# Editing an antibody Fv against a MerR family transcriptional regulator

Target, a MerR family transcriptional regulator from Arachidicoccus: MEANNNNSIETIPVTNLCIHYKIETAFFERLESFGLINLIHQDQTPAIAVESIKEIERWIHLHYDLNINMEGLDAIAHILRRMELLQSELAKAKSRLRSMEGL

Starting Fv, numbered sequentially along each chain: VH: QVQLLESGGKLVKPGGSLRLSCAASGFTSRYPIEIWIRQAPGKGLEWISYIKNPGDTKIYADSLMGRFTISRDNAKNSLYLQMNSLRTEDTAVYYCARRGNPYYLGTSPRDLEDHWGQGTLVTVSS VL: DIVMTQSPLSLPVTPGEPASISCRSSQSLDDGIRPIELEWYLQKPGQSPQLLIYLVLLQASGVPDRFSGSGSGTDFTLKISRVEAEDAGVYYCMQGLNGRYTFGGGTKVEIK

The predicted pose of the binder on its target:
Amino acid sequence: MEANNNNSIETIPVTNLCIHYKIETAFFERLESFGLINLIHQDQTPAIAVESIKEIERWIHLHYDLNINMEGLDAIAHILRRMELLQSELAKAKSRLRSMEGL
Amino acid sequence: QVQLLESGGKLVKPGGSLRLSCAASGFTSRYPIEIWIRQAPGKGLEWISYIKNPGDTKIYADSLMGRFTISRDNAKNSLYLQMNSLRTEDTAVYYCARRGNPYYLGTSPRDLEDHWGQGTLVTVSS
Amino acid sequence: DIVMTQSPLSLPVTPGEPASISCRSSQSLDDGIRPIELEWYLQKPGQSPQLLIYLVLLQASGVPDRFSGSGSGTDFTLKISRVEAEDAGVYYCMQGLNGRYTFGGGTKVEIK
Repeated sequence: MEANNNNSIETIPVTNLCIHYKIETAFFERLESFGLINLIHQDQTPAIAVESIKEIERWIHLHYDLNINMEGLDAIAHILRRMELLQSELAKAKSRLRSMEGL
Repeated sequence: QVQLLESGGKLVKPGGSLRLSCAASGFTSRYPIEIWIRQAPGKGLEWISYIKNPGDTKIYADSLMGRFTISRDNAKNSLYLQMNSLRTEDTAVYYCARRGNPYYLGTSPRDLEDHWGQGTLVTVSS
Repeated sequence: DIVMTQSPLSLPVTPGEPASISCRSSQSLDDGIRPIELEWYLQKPGQSPQLLIYLVLLQASGVPDRFSGSGSGTDFTLKISRVEAEDAGVYYCMQGLNGRYTFGGGTKVEIK
């Protein structure tokens, strides 16, 4: 895939992703409307950040290979966000415990 | 730079109607959650309504009893509040606000941005 | 509607000292699935409100590190580690559990 990195974050046009994964542009528009991805609308050409590719591949797999609809993807996103927050709080708690053990 | 500007607040008699507008500029997001919040003089904040995607979902505070209608015009980047059957209790400064999706998981910034207008005063009095 | 009760109603604070504001909901805000939608706002004198903390513990864009949030279930806390003069104003918590927002009554923080 080609990335656009002209003095900004590296991006890939949505049309390139559609060709590569053999999917419709409507899928990315639906993801954006649910808040599941952030599209960059520079010069009216939608693109995504290169660092988002793993997340996009997850959504493509869940939707096309596992037959999960958009509402299901949204529910998964909420659960993953909750897990991320819990993992962050666990790391903080472990750090505080280690600090107390050093007393 | 994102700016929100409310307009349409004025003195209205009880039972009257009024339409508030909120014009936005500087946004790059196409799918914010768009919100009306009011604050009666000397009182706290009260949520009125929001509109969000998908499907232009519109939710209202139960206390409004169907008297208010939220709408938006994406082409004009504008949010509206139609207020009917106004009561003296509706006297307040009305704010519009836009917020990003707090549950977003992408590689974009993790911080949630939130933008408010300056407010427009609605006075309902005889 | 879910009632949000804040305490204290008024909080005078000496500059450089910590401050703590409590918010209690009439029912648990934890649905077991989503992150808890509990937010903190500051309204400075003569200004519109601004978001400080969302999802209980995350700082909004541009918010100084001295602001932190914590809590679970029905009990939530906003802490300011070292209060500064510009922190004066009214602090509100807000919940969004059932897709309907309710605010707490506010806590007025005054700098002494």

All structures and binding outcomes here were computed, not measured.

## VH Asn101 to Met, Arg110 to His; VL Tyr54 to Trp, Leu57 to Tyr

In CDR-H3, VH Asn101 hydrogen-bonded to the backbone of target Gly35, while Arg110 made no steady contact. VL Tyr54 grazed target Arg81, and VL Leu57 packed against target Glu89.

This candidate was predicted to engage the target less strongly than its parent, the starting design. Its pose was uncertain. Methionine cannot reproduce asparagine's hydrogen bond, but any of the four edits could have been responsible.

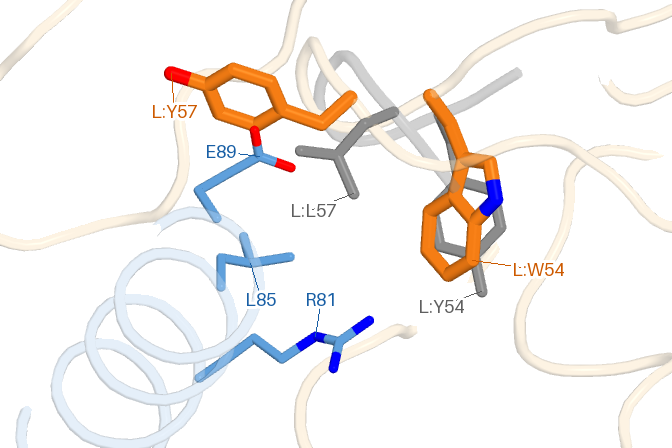
VL Leu57 to Tyr and Tyr54 to Trp, with old side chains gray, new ones orange and target Arg81, Leu85 and Glu89 blue. Dashes in these pictures mark polar contacts in a single prediction; the text follows the consensus of the predictions, so the two can differ.

## VH Leu105 to Phe, Ser108 to Val; VL Ile33 to Val, Leu57 to Gln

VH Leu105 rested on target Leu80 and Arg81, and VH Ser108 had no regular partner. VL Ile33 and Leu57 lay against target Ile79 and Glu89, respectively.

Modelled binding held steady, and the parent was kept. VH Phe105 additionally reached target Arg58 and Glu84, and VL Gln57 hydrogen-bonded to target Glu89, but both valines made only glancing contact. Gains and losses may have cancelled.

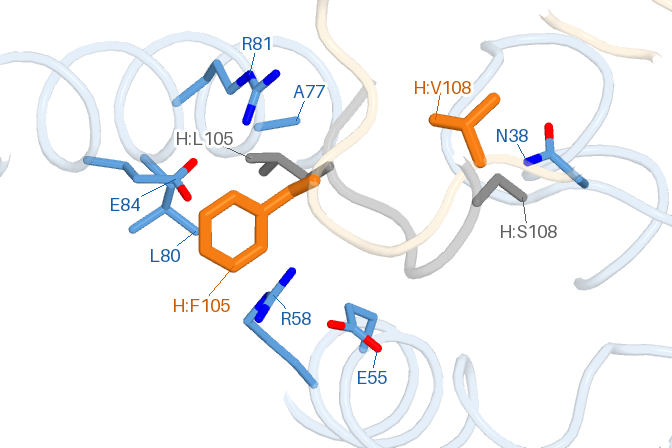
VH Leu105 to Phe and Ser108 to Val near target Asn38, Arg58, Leu80, Arg81 and Glu84.

## VH Ser29 to Tyr, Pro54 to Ala; VL Ile33 to Phe, Leu57 to Ser

VH Ser29, in CDR-H1, lacked a steady contact, and VH Pro54 packed on target Phe34. VL Ile33 and Leu57 still met target Ile79 and Glu89.

Together, the edits were predicted to benefit binding, and the candidate became the parent. VH Tyr29 spread across target loop residues Asn38, Leu39 and Ile40, while VL Phe33 retained target Ile79. VH Ala54 only brushed target Ser33, and VL Ser57 lost contact. The tyrosine's broad ring was a plausible source of the gain, though it was not tested alone.

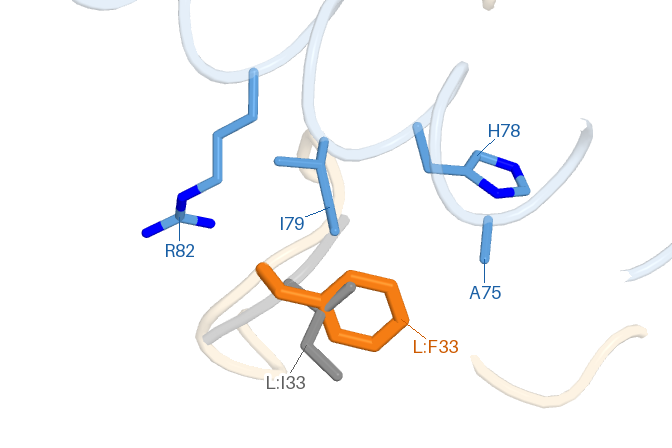
VL Ile33 to Phe beside target Ala75, His78, Ile79 and Arg82.

## VH Pro102 to Gly; VL Arg34 to Leu

The backbone of VH Pro102 hydrogen-bonded to target Arg81. VL Arg34 packed on target His78 and made a backbone hydrogen bond with target Arg82.

The candidate showed greatly reduced predicted binding and was discarded. No reliable pose emerged. Glycine may have loosened CDR-H3, or leucine may have fitted the polar helix face poorly.

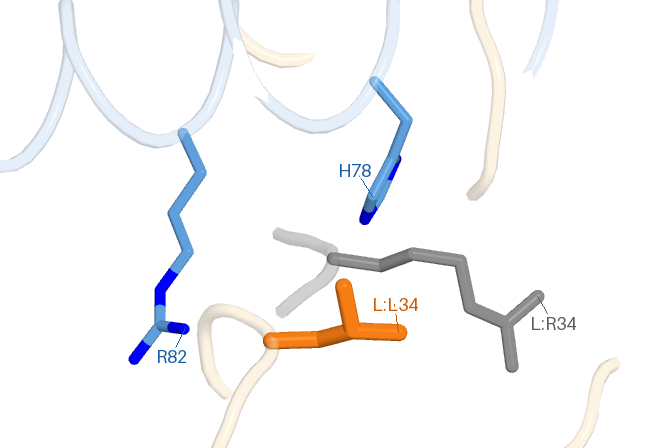
VL Arg34 to Leu beside target His78 and Arg82.

## VH Arg30 to Asn, Pro109 to Ser

VH Arg30 formed a salt bridge with target Glu32 and lay against target His41. VH Pro109 had no steady contact.

The candidate was predicted to engage the target more strongly than the parent, and replaced it. VH Asn30 hydrogen-bonded to both target residues, suggesting that a short amide suited this site. VH Ser109 still made no steady contact, but could have helped through loop shape.

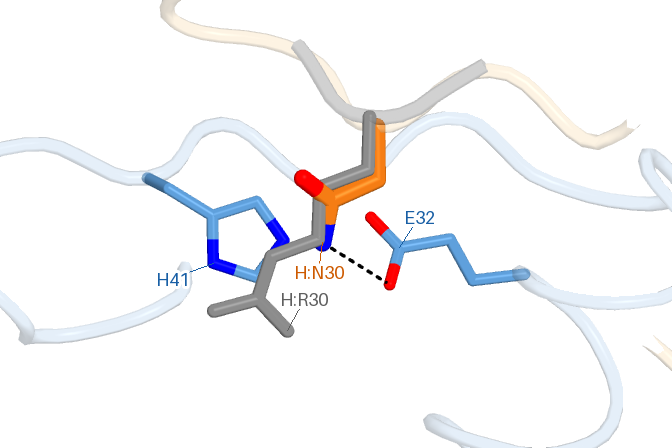
VH Arg30 to Asn with target Glu32 and His41.

## VL Gly32 to Leu

VL Gly32, in CDR-L1, only grazed target Arg82.

Predicted binding stayed level, so the parent remained. The backbones of VL Leu32 and Asp31 gained hydrogen bonds to target Arg82. However, VL Asp30 lost its salt bridge to that arginine, and VL Phe33 left target His78, apparently an even trade.

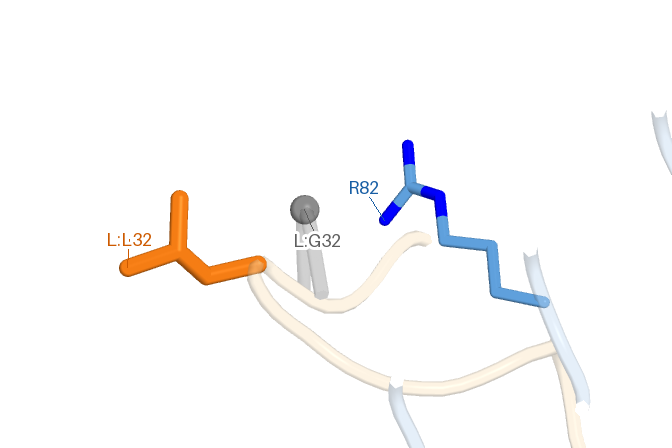
VL Gly32 to Leu beside target Arg82.

## VH Thr28 to Gln, Asn101 to His

VH Thr28 paired with target His41 through a backbone-to-backbone hydrogen bond. VH Asn101 packed on target Gly35 and bonded to its backbone.

This pair was predicted to be detrimental and was dropped. VH Gln28 preserved the backbone pairing, but His101 made only light contacts, and neighboring Pro102 and Tyr103 lost their hold on target Arg81. The bulkier histidine probably displaced CDR-H3, although the edits were not separated.

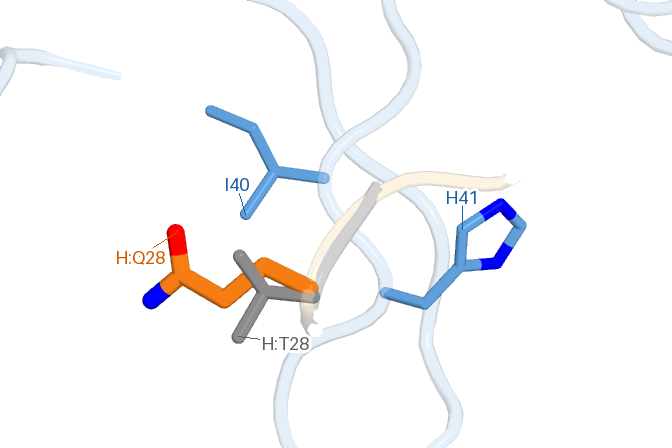
VH Thr28 to Gln near target Ile40 and His41.

## VH Thr28 to Val, Asn101 to Ser, Thr107 to Leu, Ser108 to Asp

VH Thr28 and Asn101 held the target backbone at His41 and Gly35. VH Thr107 skimmed target Glu51 and Glu55, and VH Ser108 packed on that same Glu51.

The candidate showed much poorer modelled binding and was set aside. Its placement was unresolved. Aspartate near the target's glutamates may have been repelled, and serine may have been too short to stand in for VH Asn101.

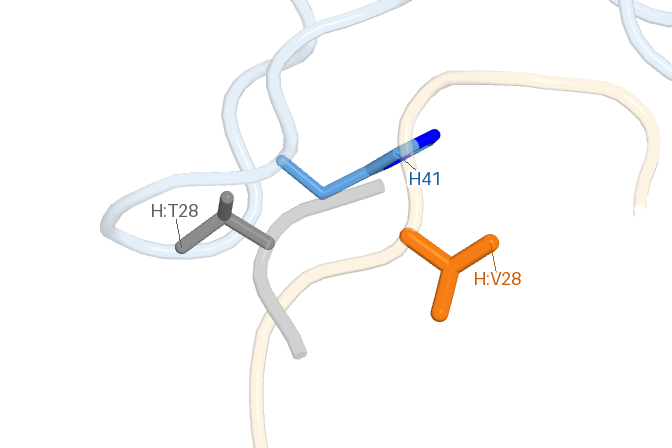
VH Thr28 to Val, laid onto the parent's pose near target His41.

## VL Phe33 to Trp

VL Phe33 covered His78 and Ile79 on a target helix.

The candidate was predicted to engage the target about as strongly as the parent, which was retained. VL Trp33 also reached target Ala75, and VL Pro35 gained target His78. The site seemed to accommodate a larger ring without rewarding it.

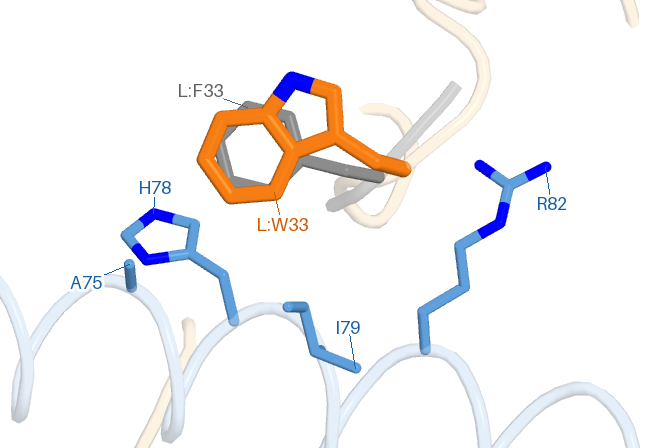
VL Phe33 to Trp against target Ala75, His78, Ile79 and Arg82.

## VL Pro35 to Glu

VL Pro35 nestled against target Arg81, Arg82 and Leu85.

Predicted binding dropped steeply, and the edit was rejected. No dependable pose was found. Although glutamate might have paired with the arginines, proline's compact ring and backbone restraint apparently mattered more.

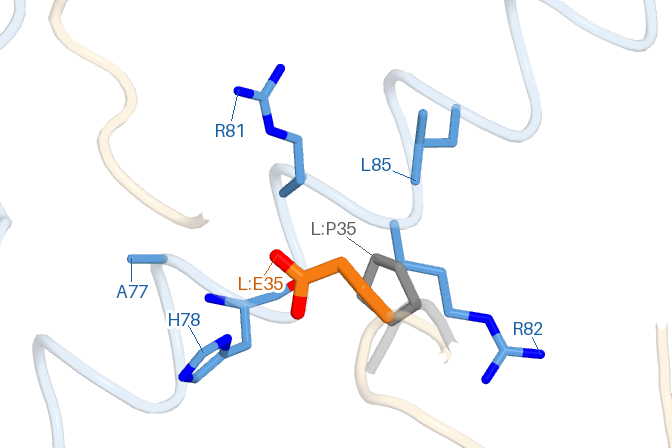
VL Pro35 to Glu near target Arg81, Arg82 and Leu85.

## VH Thr28 to Glu, Pro32 to Asp, Arg110 to Asn; VL Leu55 to Val

VH Thr28 bonded to target His41, VH Pro32 rested on target Gly35, and VH Arg110 brushed target Asn38. VL Leu55 packed on target Arg81 and Leu85.

The combination was predicted to be severely detrimental, leaving the parent in place. Without a trustworthy pose, the cause remained open. The two added acids may have been unwelcome near target Glu32.

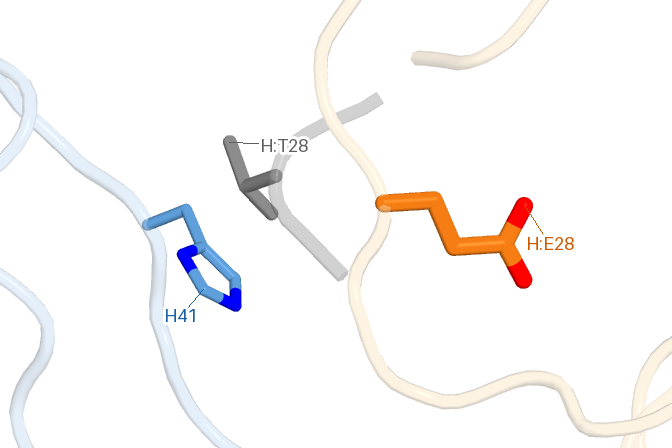
VH Thr28 to Glu, overlaid on the parent's pose beside target His41.

## VL Pro35 to Lys

The parent's VL Pro35 sat against target Arg81, Arg82 and Leu85.

The lysine candidate showed far weaker predicted binding and was discarded. It too lacked a reliable pose. Because both charges had fared badly, losing proline's shape was a likelier explanation than repulsion alone.

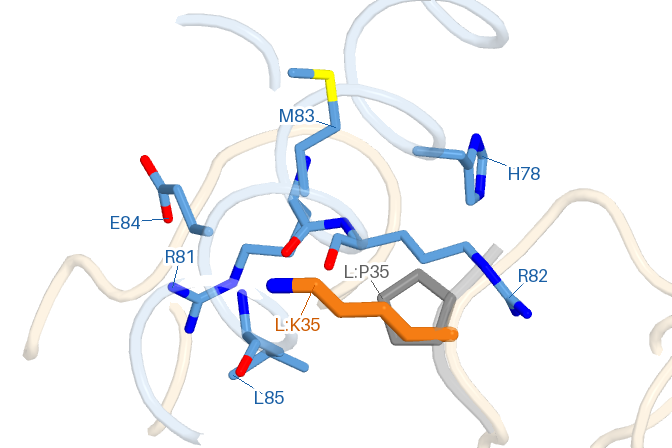
VL Pro35 to Lys, laid onto the parent's pose near target Arg81, Arg82 and Leu85.

## VH Pro32 to Gly

VH Pro32, in CDR-H1, packed against target Gly35.

The candidate was predicted to engage the target less strongly than the parent and was not kept. VH Gly32 made no steady contact, VH Thr28 lost its bond to target His41, and VH Tyr29 left target Asn38 and Ile40. These more distant losses suggested that proline held the whole loop in position.

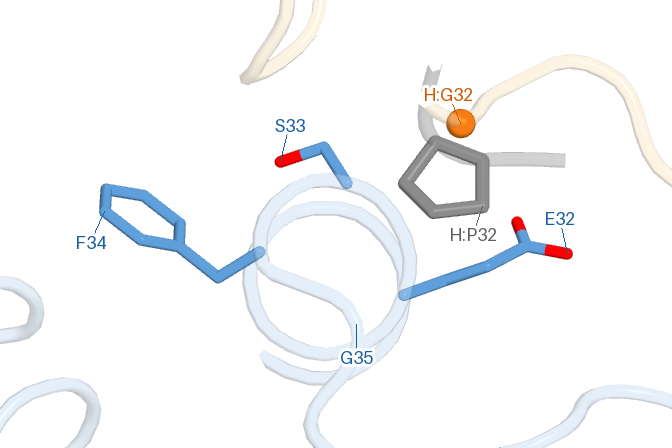
VH Pro32 to Gly beside target Glu32, Ser33, Phe34 and Gly35.

## VH Asp111 to His

VH Asp111, in CDR-H3, had no steady contact with the target.

Modelled binding rose, and this candidate became the parent. VH His111 merely brushed target Asn38, but adjacent Arg110 now packed on target Ile9 and Glu51 and made a backbone hydrogen bond with target Asn38. Removing the negative charge may have freed the arginine to approach this acidic part of the target.

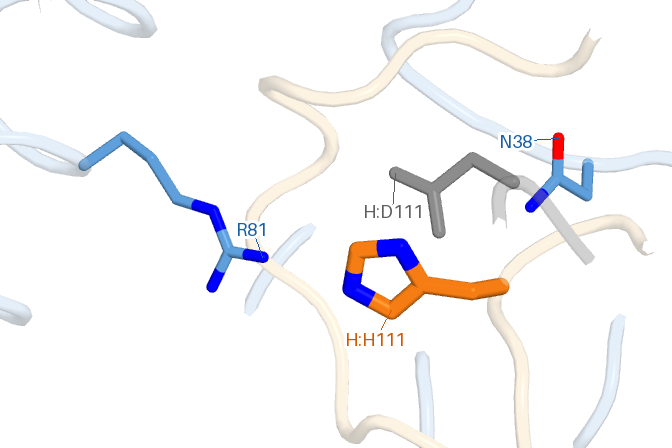
VH Asp111 to His with target Asn38 and Arg81.

## VL Leu58 to Trp

VL Leu58, in CDR-L2, packed on target Leu85.

The edit was predicted to be detrimental, so leucine stayed. VL Trp58 touched the same target residue and gained no other. The contacts did not explain the decline.

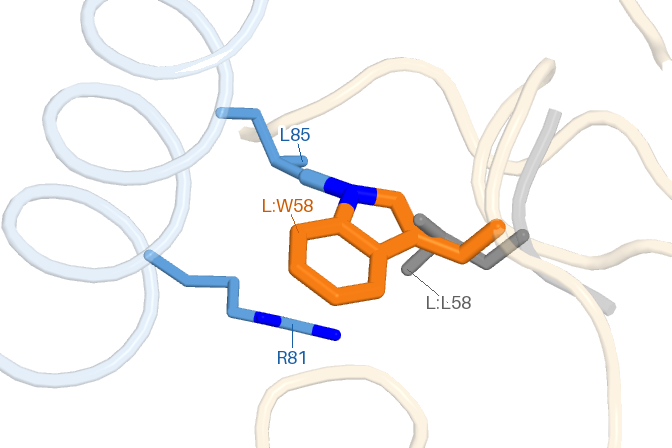
VL Leu58 to Trp near target Arg81 and Leu85.

## VH Tyr103 to Met, Leu112 to Met; VL Leu55 to Asp, Leu58 to Phe

VH Tyr103 lay against target His78 and Arg81, and VH Leu112 against target Asn38. VL Leu55 and Leu58 packed on target Arg81 and Leu85, respectively.

The candidate showed sharply reduced predicted binding and was dropped. VL Asp55 formed a salt bridge with target Arg81, and VL Phe58 kept target Leu85. However, VH Met103 exchanged target Arg81 for Ala77, VH Met112 lost contact, and VH Ala54 left target Ser33 and Phe34. The salt bridge apparently could not repay the lost packing.

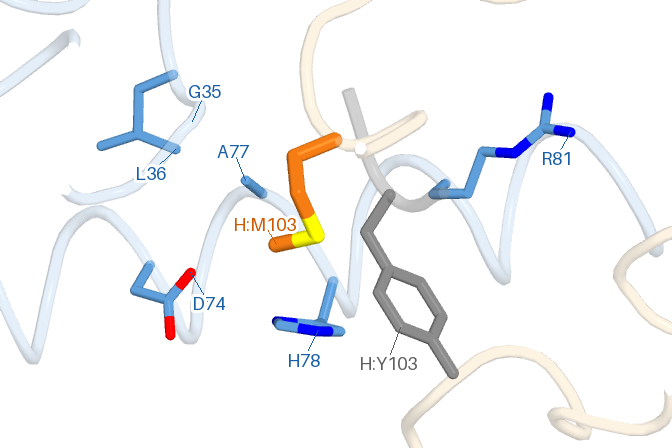
VH Tyr103 to Met near target Ala77, His78 and Arg81.

## VH Thr28 to Ser, Tyr29 to Trp, Tyr103 to Glu; VL Pro35 to Asp

VH Thr28 and Tyr29 held the target loop from Asn38 to His41. VH Tyr103 and VL Pro35 shared the target helix around Arg81.

The candidate was predicted to engage the target far less strongly than the parent and was rejected. Its pose was unresolved. Replacing VL Pro35 fitted the earlier losses there, though the other edits could have contributed.

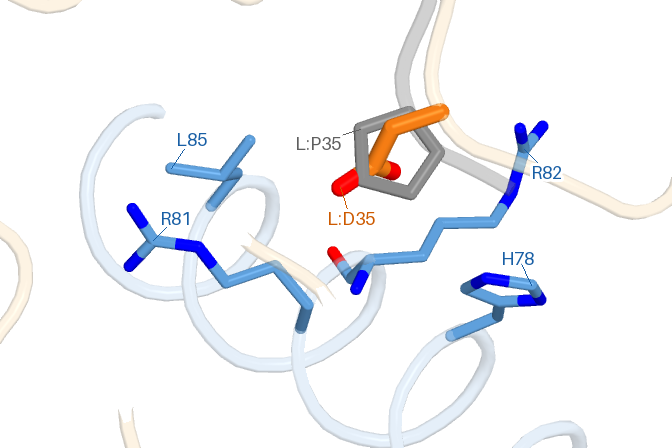
VL Pro35 to Asp, overlaid on the parent's pose near target His78, Arg81, Arg82 and Leu85.

## The resulting design

The best design was the VH Asp111 to His candidate, which also carried VH Tyr29, Asn30, Ala54 and Ser109 and VL Phe33 and Ser57. It was predicted to bind far better than the start, with a confidently modelled interface.

Final sequence: VH: QVQLLESGGKLVKPGGSLRLSCAASGFTYNYPIEIWIRQAPGKGLEWISYIKNAGDTKIYADSLMGRFTISRDNAKNSLYLQMNSLRTEDTAVYYCARRGNPYYLGTSSRHLEDHWGQGTLVTVSS VL: DIVMTQSPLSLPVTPGEPASISCRSSQSLDDGFRPIELEWYLQKPGQSPQLLIYLVSLQASGVPDRFSGSGSGTDFTLKISRVEAEDAGVYYCMQGLNGRYTFGGGTKVEIK

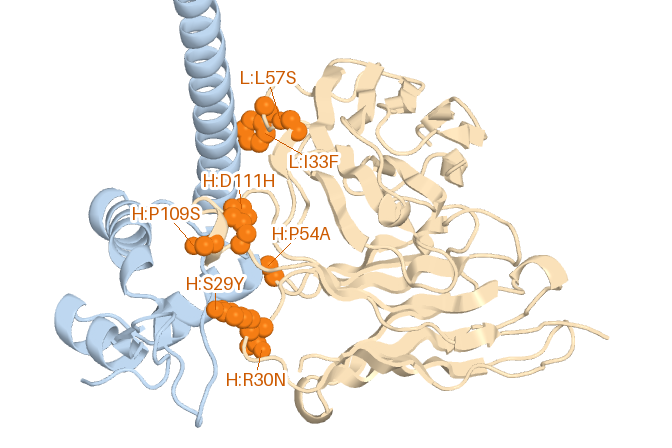
The final complex, with the target pale blue, the binder pale orange and side chains that differ from the start as orange spheres.

## What the predictions favored

Along the target stretch from Glu32 to His41, the predictions favored designs combining short hydrogen-bonding amides at VH 30 and 101 with an aromatic ring at VH 29. VH Thr28 and Ala54 added backbone pairing, and VH Pro32 appeared to brace CDR-H1.

On the target helix from Ala75 to Leu85, they favored rings and nonpolar packing: Pro102, Tyr103 and Leu105 from VH, and Phe33, Pro35, Leu55 and Leu58 from VL. VL Asp30 supplied a salt bridge to target Arg82. Near target Glu51 and Glu55, the best design offered a salt bridge from VH Arg110 and hydrogen bonds from VH Tyr104 and the Gly106 backbone, with histidine preferred to aspartate at VH 111.

The single edits argued against charged side chains at VL 35, glycine at VH 32 and tryptophan at VL 58. Less directly, the combined edits argued against replacing VH Asn101 or Tyr103, or trading packing around target Arg81 for acidic side chains.